The target is a LysM domain-containing protein from Actinomycetota.

Target sequence: MSASNVSSPAVAVAGPAETVAHPAYTVEAGDTLWDIATATAPTSDPRTVVGEIRELNGLSTGHVLQAGEVLMLPAAGRR

Starting binder sequence: DKYRLYRRFVELLDEGASRTAILESLKEIIRRRRRFGIRGSIIRFLMRRARQALPGAPPSSFEELERLLRQ

Here is the predicted structure of the unmutated complex.
């Protein structure tokens, strides 16, 4: 049995300001990580941002996005 | 291309640009969405970012954007 698959607390930031850590994005049919990444941080290399999204959400490189799936995005608003 | 449009919009958000500048950038994205294949989910995400960056903006500013989306 590997390490806990449920990394919902993936973020130990449970303090009073947890509401501003990472914006959530609800996947719709036809969305790709590439488009989501470029809309999230278009000044960054899309390849890097896709990797960040995968890491934040525990996704493998072969993961197929499902409509209704909620993704945590790199915090553009953390500033 | 659409990435230039996204970059411009996010740069305006990050620098705290005027309401007018931010909304005009978003209107341009909406106007060109069919040409560049920009999905509605992405546009709604960008609109949400704009609303969060402009908490004092009157709802009428966003109603025009919604109207453009329906065209």
């Amino acid at each position: 049995m590997s390490a806990s698959n449920v990394s919902s607390p993936a973020v130990a930031v449970a303090g009073p300001a947890e509401t501003v850590a990472h914006p959530a994005y609800t996947v719709e049919a036809g969305d790709t990580l590439w488009d989501i990444a470029t809309a999230t941080a278009p000044t960054s290399d899309p390849r890097t941002v896709v990797g960040e999204i995968r890491e934040l959400n525990g996704l493998s490189t072969g993961h197929v996005l499902q409509a209704g799936e909620v993704l945590m995005l790199p915090a553009a608003g953390r500033r | 291309d659409k990435y230039r449009l996204y970059r411009r919009f996010v740069e305006l958000l990050d620098e705290g640009a005027s309401r007018t500048a931010i909304l005009e950038s978003l209107k341009e994205i909406i106007r060109r969405r069919r040409r560049f294949g920009i999905r509605g989910s992405i546009i709604r995400f960008l609109m949400r970012r704009a609303r969060q960056a402009l908490p004092g903006a009157p709802p009428s500013s966003f109603e025009e954007l919604e109207r453009l989306l329906r065209q």

None of these binders has been made or assayed, and all structures and effects on binding are computed predictions.

The first step changes binder tyrosine 3 to phenylalanine, glutamate 11 to glutamine and serine 41 to glutamate. From what the model says, this likely diminishes binding greatly. No reliable complex emerges, and the starting design is kept. Binder Ser41 originally hydrogen-bonds to target Tyr25 and Asp31 and lies against Glu28, so a glutamate plausibly meets charge repulsion there. Binder Tyr3 also loses the hydroxyl available to bond with target Trp34, so the cause is not isolated.

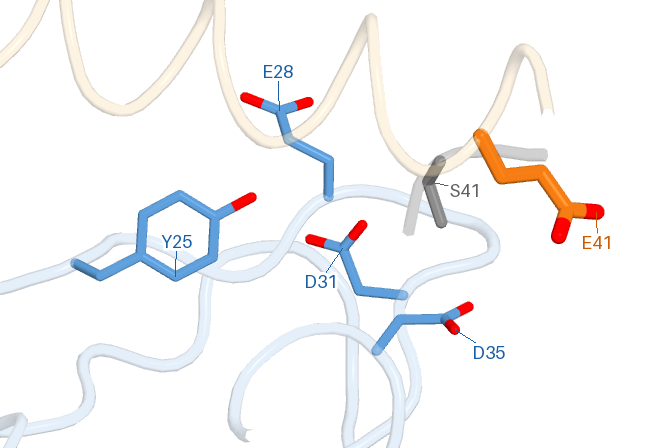
Serine 41 to glutamate near target Tyr25, Glu28 and Asp31, with the old side chain gray, the new one orange and target residues blue. In every panel, a dashed line is a polar contact in that particular model; some don't hold up in repeat predictions, and the text doesn't count them.

Here tyrosine 3 to glutamine, in binder helix 1, is examined. Predicted binding is enhanced, and the substitution is carried forward. The tyrosine bonds to target Trp34 and rests on Thr38, whereas the glutamine lies against Pro42 and hydrogen-bonds to its backbone. A flexible amide can pair with exposed backbone, though this exchange of contacts does not establish the reason for the gain.

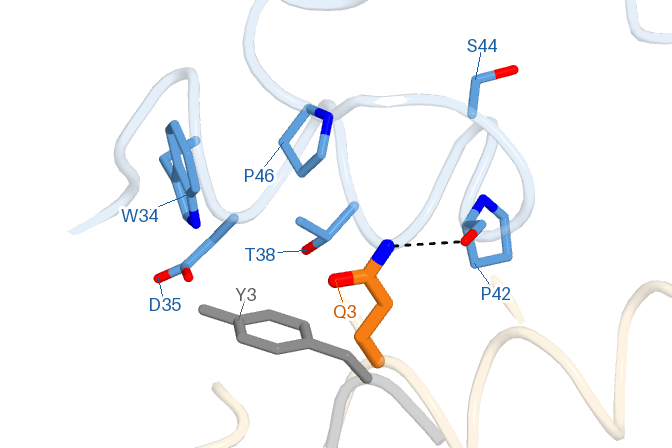
Tyrosine 3 to glutamine with target Trp34, Thr38 and Pro42.

Swap glutamine 3 to leucine, serine 41 to leucine and phenylalanine 45 to glutamate, and the binder is expected to end up much weaker than the best design so far. The model cannot place it reliably. Neither leucine side chain can hydrogen-bond as its predecessor does, and a charge replaces the ring resting on target Tyr25, Ala39 and Leu73. Any of these could contribute.

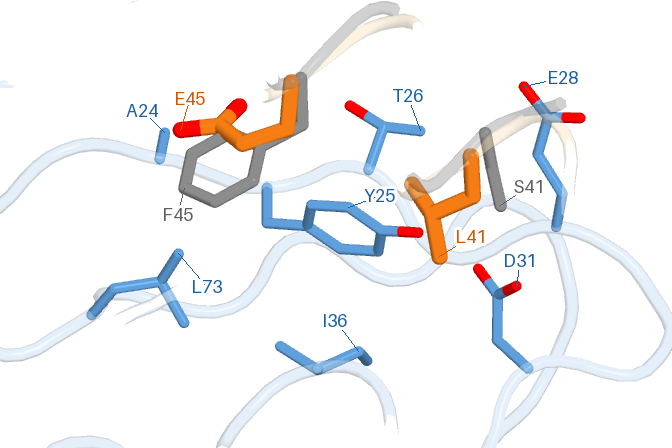
Serine 41 to leucine and phenylalanine 45 to glutamate, laid onto the earlier design's pose, with target Tyr25, Glu28, Asp31 and Leu73.

The next step changes glutamate 11 to glutamine, phenylalanine 45 to tyrosine and leucine 46 to tyrosine. The model indicates that this likely enhances binding, and all three are retained. In binder helix 3, Tyr45 keeps target Tyr25 and Leu73 and trades Ala39 for Pro23 and Thr40. Binder Tyr46 rests on target Ala39, which the leucine only grazes, and bonds to its backbone. Position 11 remains peripheral. Binder Gln3 now bonds to the backbone of target Thr38, while binder Lys2 loses its salt bridge to target Asp35. The tyrosines plausibly cover the surface better, but this step cannot divide the credit.

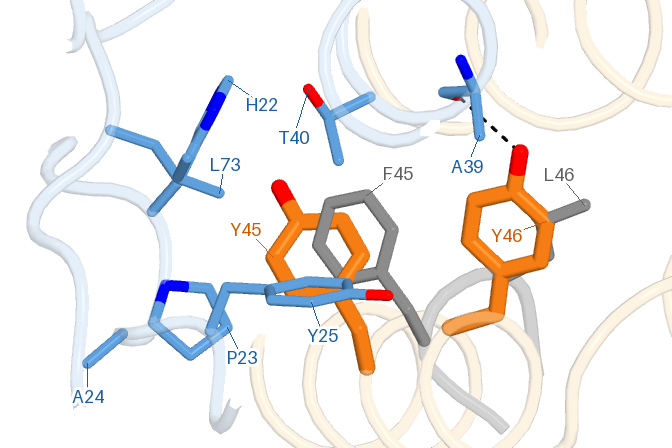
Phenylalanine 45 to tyrosine and leucine 46 to tyrosine with target Pro23, Tyr25, Ala39, Thr40 and Leu73.

Isoleucine 42 to tyrosine is examined next. Predicted binding is greatly diminished, and the substitution is dropped. The binder's isoleucine sits against target Tyr25 and Ala39, while the variant has no dependable binding mode. A long ring with a polar tip probably fits this hydrophobic spot poorly.

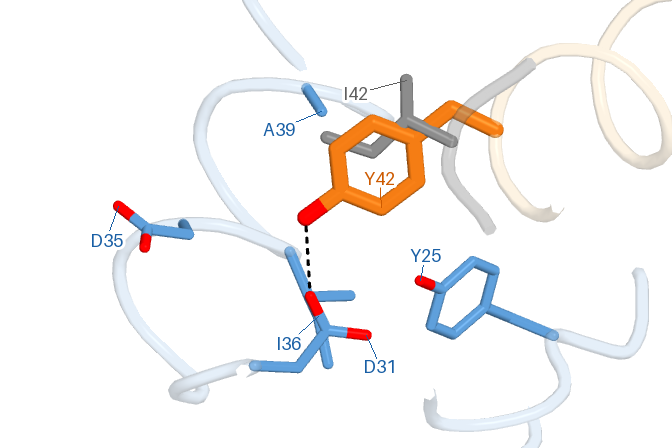
Isoleucine 42 to tyrosine with target Tyr25, Ile36 and Ala39.

Change tyrosine 45 to serine and the binder is predicted to be far weaker than the best design so far. Of the ring's target partners, Pro23, Tyr25, Thr40 and Leu73, serine keeps only Tyr25. A new bond from binder Arg49 to the backbone of target Thr40 does not compensate, suggesting that this patch needs broad coverage.

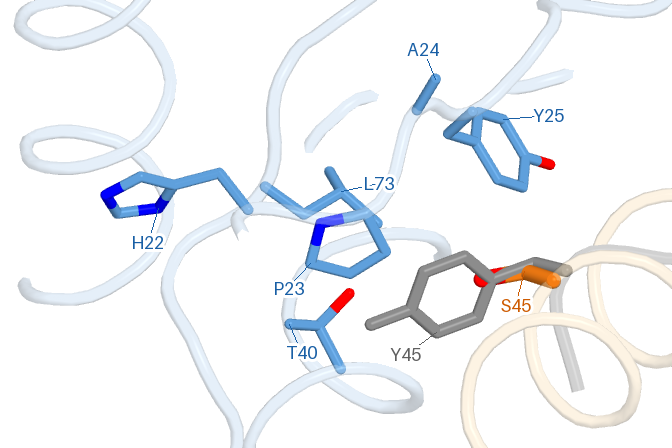
Tyrosine 45 to serine with target Pro23, Tyr25, Thr40 and Leu73.

According to the model, arginine 39 to histidine with serine 41 to tyrosine likely diminishes binding sharply. No credible complex forms, and neither substitution is kept. In the best design so far, Arg39 reaches from a binder loop to form a salt bridge with target Asp31 and a hydrogen bond to the backbone of Ala29. Binder Ser41 bonds to target Tyr25, Glu28 and Asp31. Shortening one side chain and enlarging the other probably disrupts this polar network.

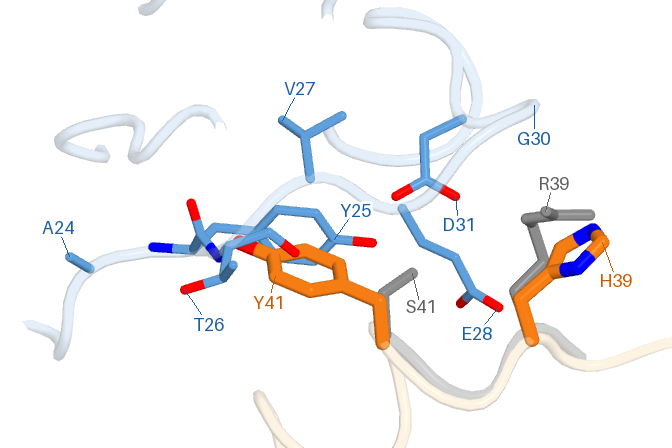
Serine 41 to tyrosine and arginine 39 to histidine, laid onto the earlier design's pose, with target Tyr25, Glu28, Gly30 and Asp31.

This step examines tyrosine 6 to isoleucine with isoleucine 42 to phenylalanine. Computed binding is greatly diminished, and both are discarded. Binder Ile6 keeps target Pro42 but loses Ala39. Binder Phe42 adds target Asp35 and Ile36 to its neighbours, yet binder Gln3, Arg48 and Gln52 each lose a contact. The ring may be wedging the surfaces apart, although the smaller residue 6 could also be responsible.

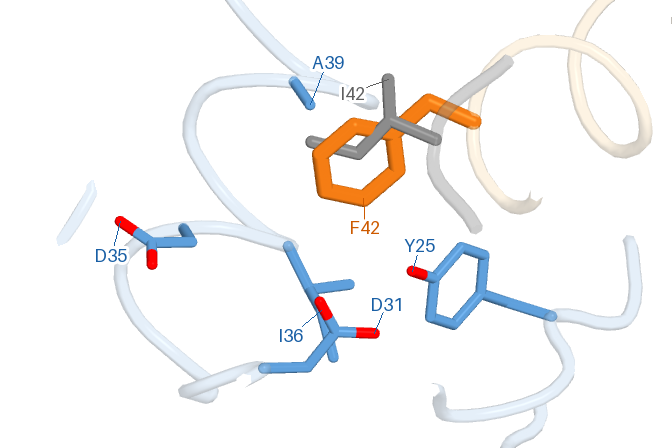
Isoleucine 42 to phenylalanine with target Tyr25, Asp35, Ile36 and Ala39.

Swap tyrosine 6 to arginine and serine 41 to glycine, and the binder is expected to be weaker, so neither is adopted. Binder Arg6 lies on target Ala39 and Pro42, as the tyrosine does. Binder Gly41 keeps a backbone bond to target Glu28 but loses the serine's side-chain bonds. The missing hydroxyl is a plausible cause, though it is not tested alone.

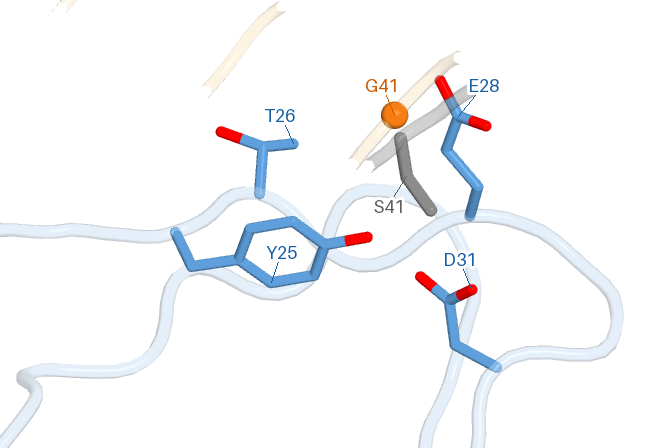
Serine 41 to glycine with target Tyr25, Glu28 and Asp31.

From what the model says, aspartate 1 to asparagine with glycine 40 to arginine likely enhances binding, and both enter the best design so far. The contacts do not explain this. Binder residue 1 has no stable partner, and residue 40 only grazes target Glu28 before and after. Binder Arg44 even loses its salt bridge to target Glu28, and binder Gln52 its bond to the backbone of target Ala21. A more positive charge near the acidic target loop, or a steadier helix 3 without glycine, might help.

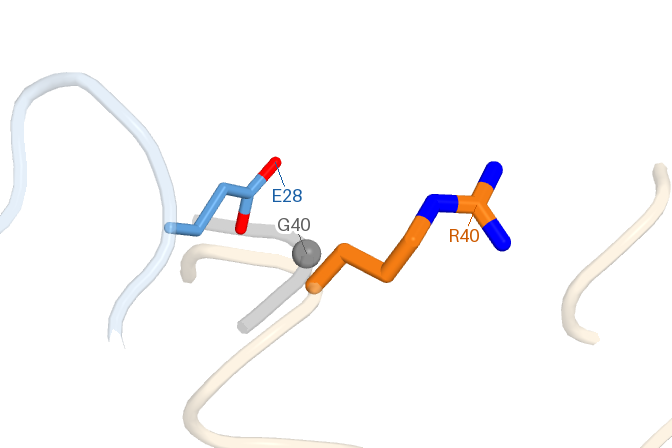
Glycine 40 to arginine with target Glu28.

Here glutamine 3 to tyrosine restores the original residue. Predicted binding is essentially unaffected, and glutamine stays. The tyrosine still rests on target Thr38 but lacks the bond to its backbone. That bond therefore seems dispensable, and glutamine's earlier advantage appears to depend on the rest of the binder.

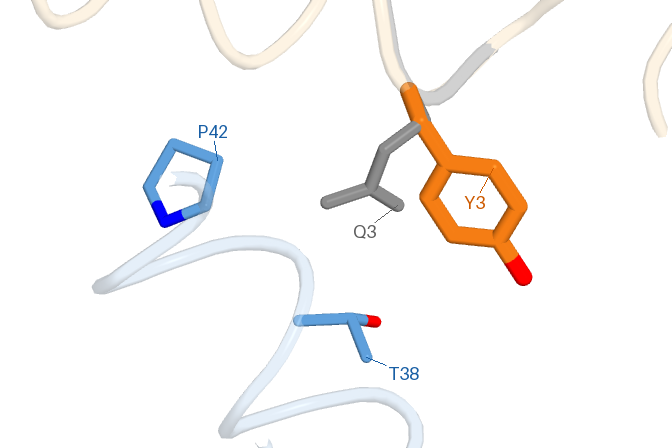
Glutamine 3 to tyrosine with target Thr38 and Pro42.

Change glutamine 3 to glycine and tyrosine 46 to tryptophan, and the modelled binder ends up much weaker, so both are set aside. Binder Gly3 leaves target Thr38 and only brushes Pro42. Binder Trp46 lies on target Ala39 and Thr40 but loses the bond to the Ala39 backbone. Either loss could matter, as could glycine's tendency to loosen a helix.

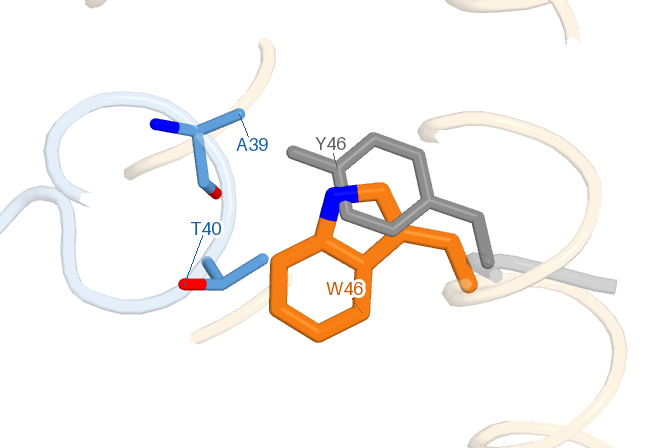
Tyrosine 46 to tryptophan with target Ala39 and Thr40.

The model suggests that tyrosine 45 to asparagine likely diminishes binding greatly, and tyrosine stays. The short amide hardly reaches target Pro23, Tyr25 and Leu73. Binder Ser41 loses its bonds to target Tyr25 and Asp31, despite new bonds to target backbone from binder Arg39, Ser41 and Arg49. The ring may thus help seat the neighbouring polar network.

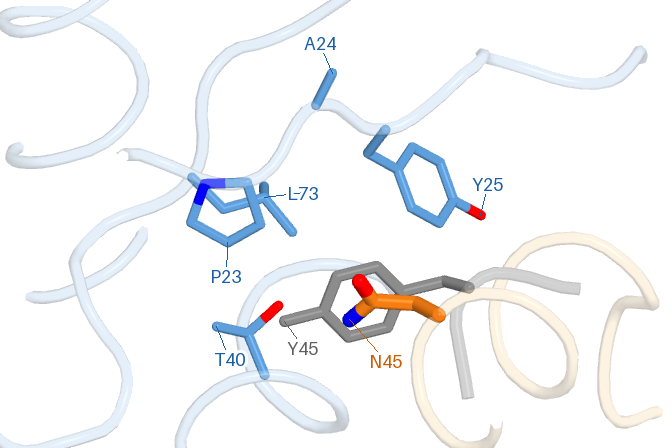
Tyrosine 45 to asparagine with target Pro23, Tyr25, Thr40 and Leu73.

Arginine 39 to histidine is now examined alone. Predicted binding is diminished, and arginine is retained. Histidine hydrogen-bonds to target Asp31 but gives up the salt bridge and the contacts with Ala29 and Gly30. Binder Ser41 also loses its bonds to target Glu28. A shorter, mostly neutral side chain appears to replace arginine only in part.

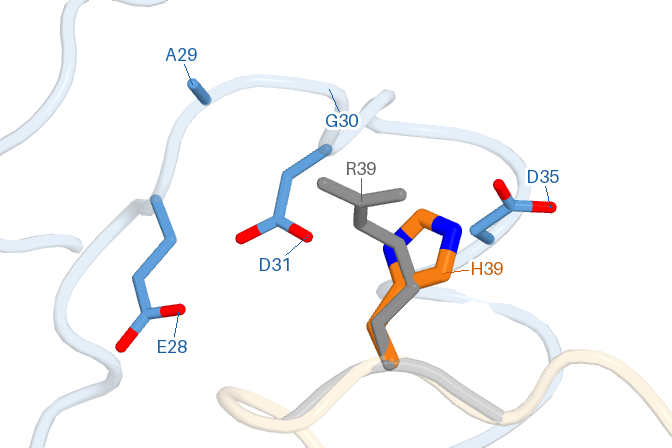
Arginine 39 to histidine with target Glu28, Ala29, Gly30 and Asp31.

Swap arginine 39 to methionine and the binder is expected to be far weaker than the best design so far. Methionine lies against target Asp31 and Asp35 with no polar bond to either, and binder Ser41 again loses its bonds to target Glu28. Taken with histidine, this suggests that the acidic site needs a hydrogen-bond donor, preferably a charged one.

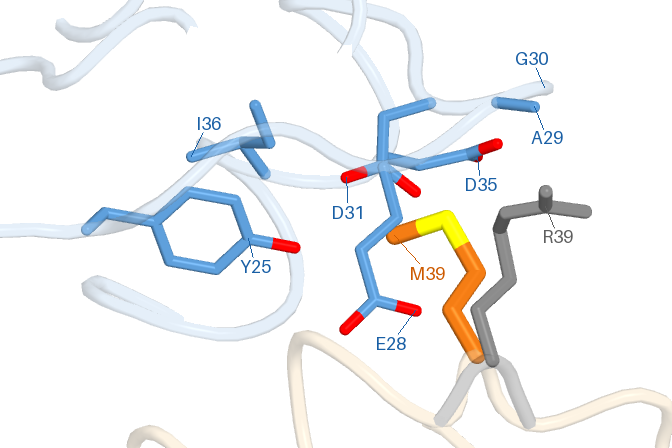
Arginine 39 to methionine with target Ala29, Asp31 and Asp35.

By the model's account, arginine 40 to histidine likely has little effect on binding, and arginine remains. Both binder side chains only skim target Glu28. A full positive charge therefore seems unnecessary at this position, unlike at its neighbour.

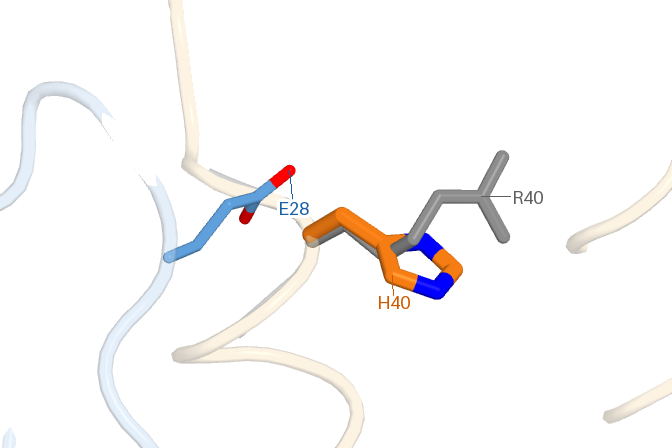
Arginine 40 to histidine with target Glu28.

Here glutamine 3 to glutamate is examined with tyrosine 45 to threonine. Predicted binding is greatly diminished, and neither is kept. The model finds no reliable arrangement. Threonine probably leaves the patch around target Tyr25 and Leu73 uncovered, like the other small residues, but the new charge at binder position 3 may contribute.

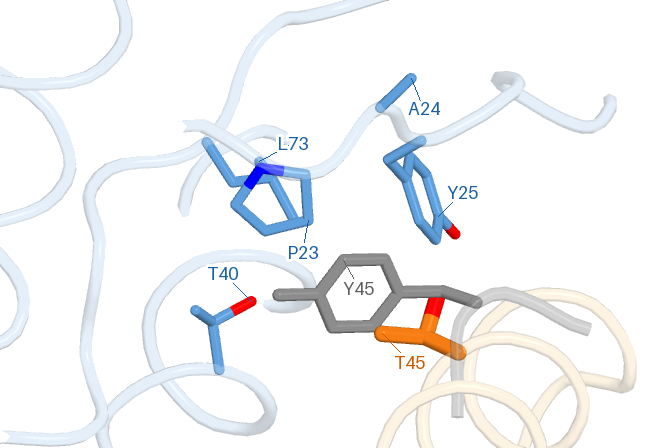
Tyrosine 45 to threonine with target Pro23, Tyr25, Thr40 and Leu73.

Change glutamine 3 to asparagine and the binder is predicted to bind much like the best design so far, which stands. The shorter amide loses the backbone bond to target Thr38 and only brushes Thr38 and Pro42, while binder Tyr6 gains contact with target Thr38. This again points to a tolerant position.

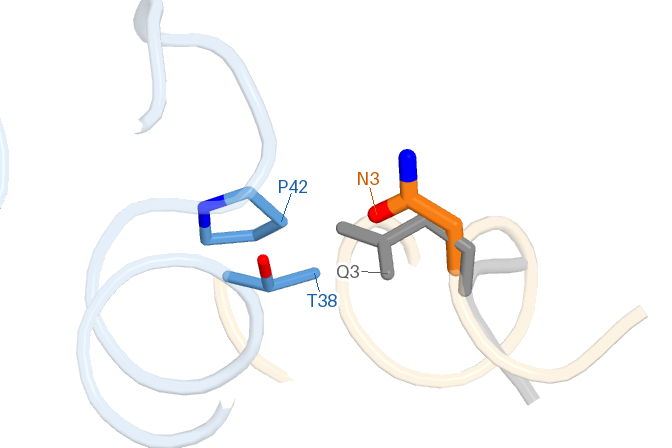
Glutamine 3 to asparagine with target Thr38 and Pro42.

From what the model says, tyrosine 45 to phenylalanine likely diminishes binding, and tyrosine is kept. The ring still covers target Pro23, Tyr25 and Leu73 but no longer reaches Thr40, and binder Gln3, Arg39 and Ser41 each lose a contact. The milder penalty than with serine or asparagine suggests that the ring does most of the work and the hydroxyl extends its fit.

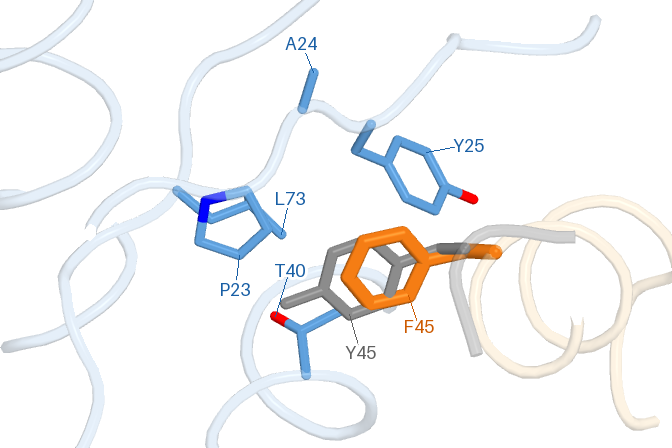
Tyrosine 45 to phenylalanine with target Pro23, Tyr25, Thr40 and Leu73.

The best design overall carries Asn1, Gln3, Gln11, Arg40, Tyr45 and Tyr46. Its interface is modelled with confidence, and it is predicted to bind far better than the starting design.

Final binder sequence: NKQRLYRRFVQLLDEGASRTAILESLKEIIRRRRRFGIRRSIIRYYMRRARQALPGAPPSSFEELERLLRQ

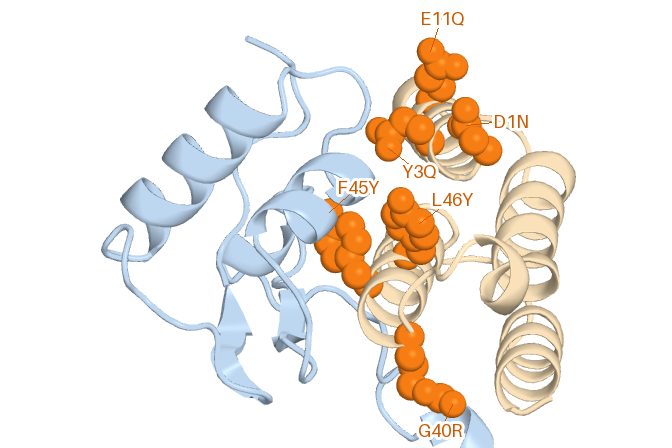
The final complex, with the target pale blue, the binder pale orange and side chains that differ from the start as orange spheres.

Against this target, the predictions favor an aromatic ring at binder position 45, preferably tyrosine, spanning target Pro23, Tyr25, Thr40 and Leu73, with a compact isoleucine at 42 against target Tyr25 and Ala39. At the acidic target loop bearing Glu28 and Asp31, they favor arginine at binder position 39 and a small hydrogen-bonding serine at 41, although serine is only ever replaced alongside other substitutions. Binder Tyr46 on target Ala39 and binder Tyr6 on target Ala39 and Pro42 are worth keeping, with the same caveat. Binder position 3 accepts glutamine, asparagine or tyrosine, and position 40 arginine or histidine. The predictions argue against small polar residues at 45, uncharged residues at 39 and bulky rings at 42, and, less directly, against acidic or large residues at 41.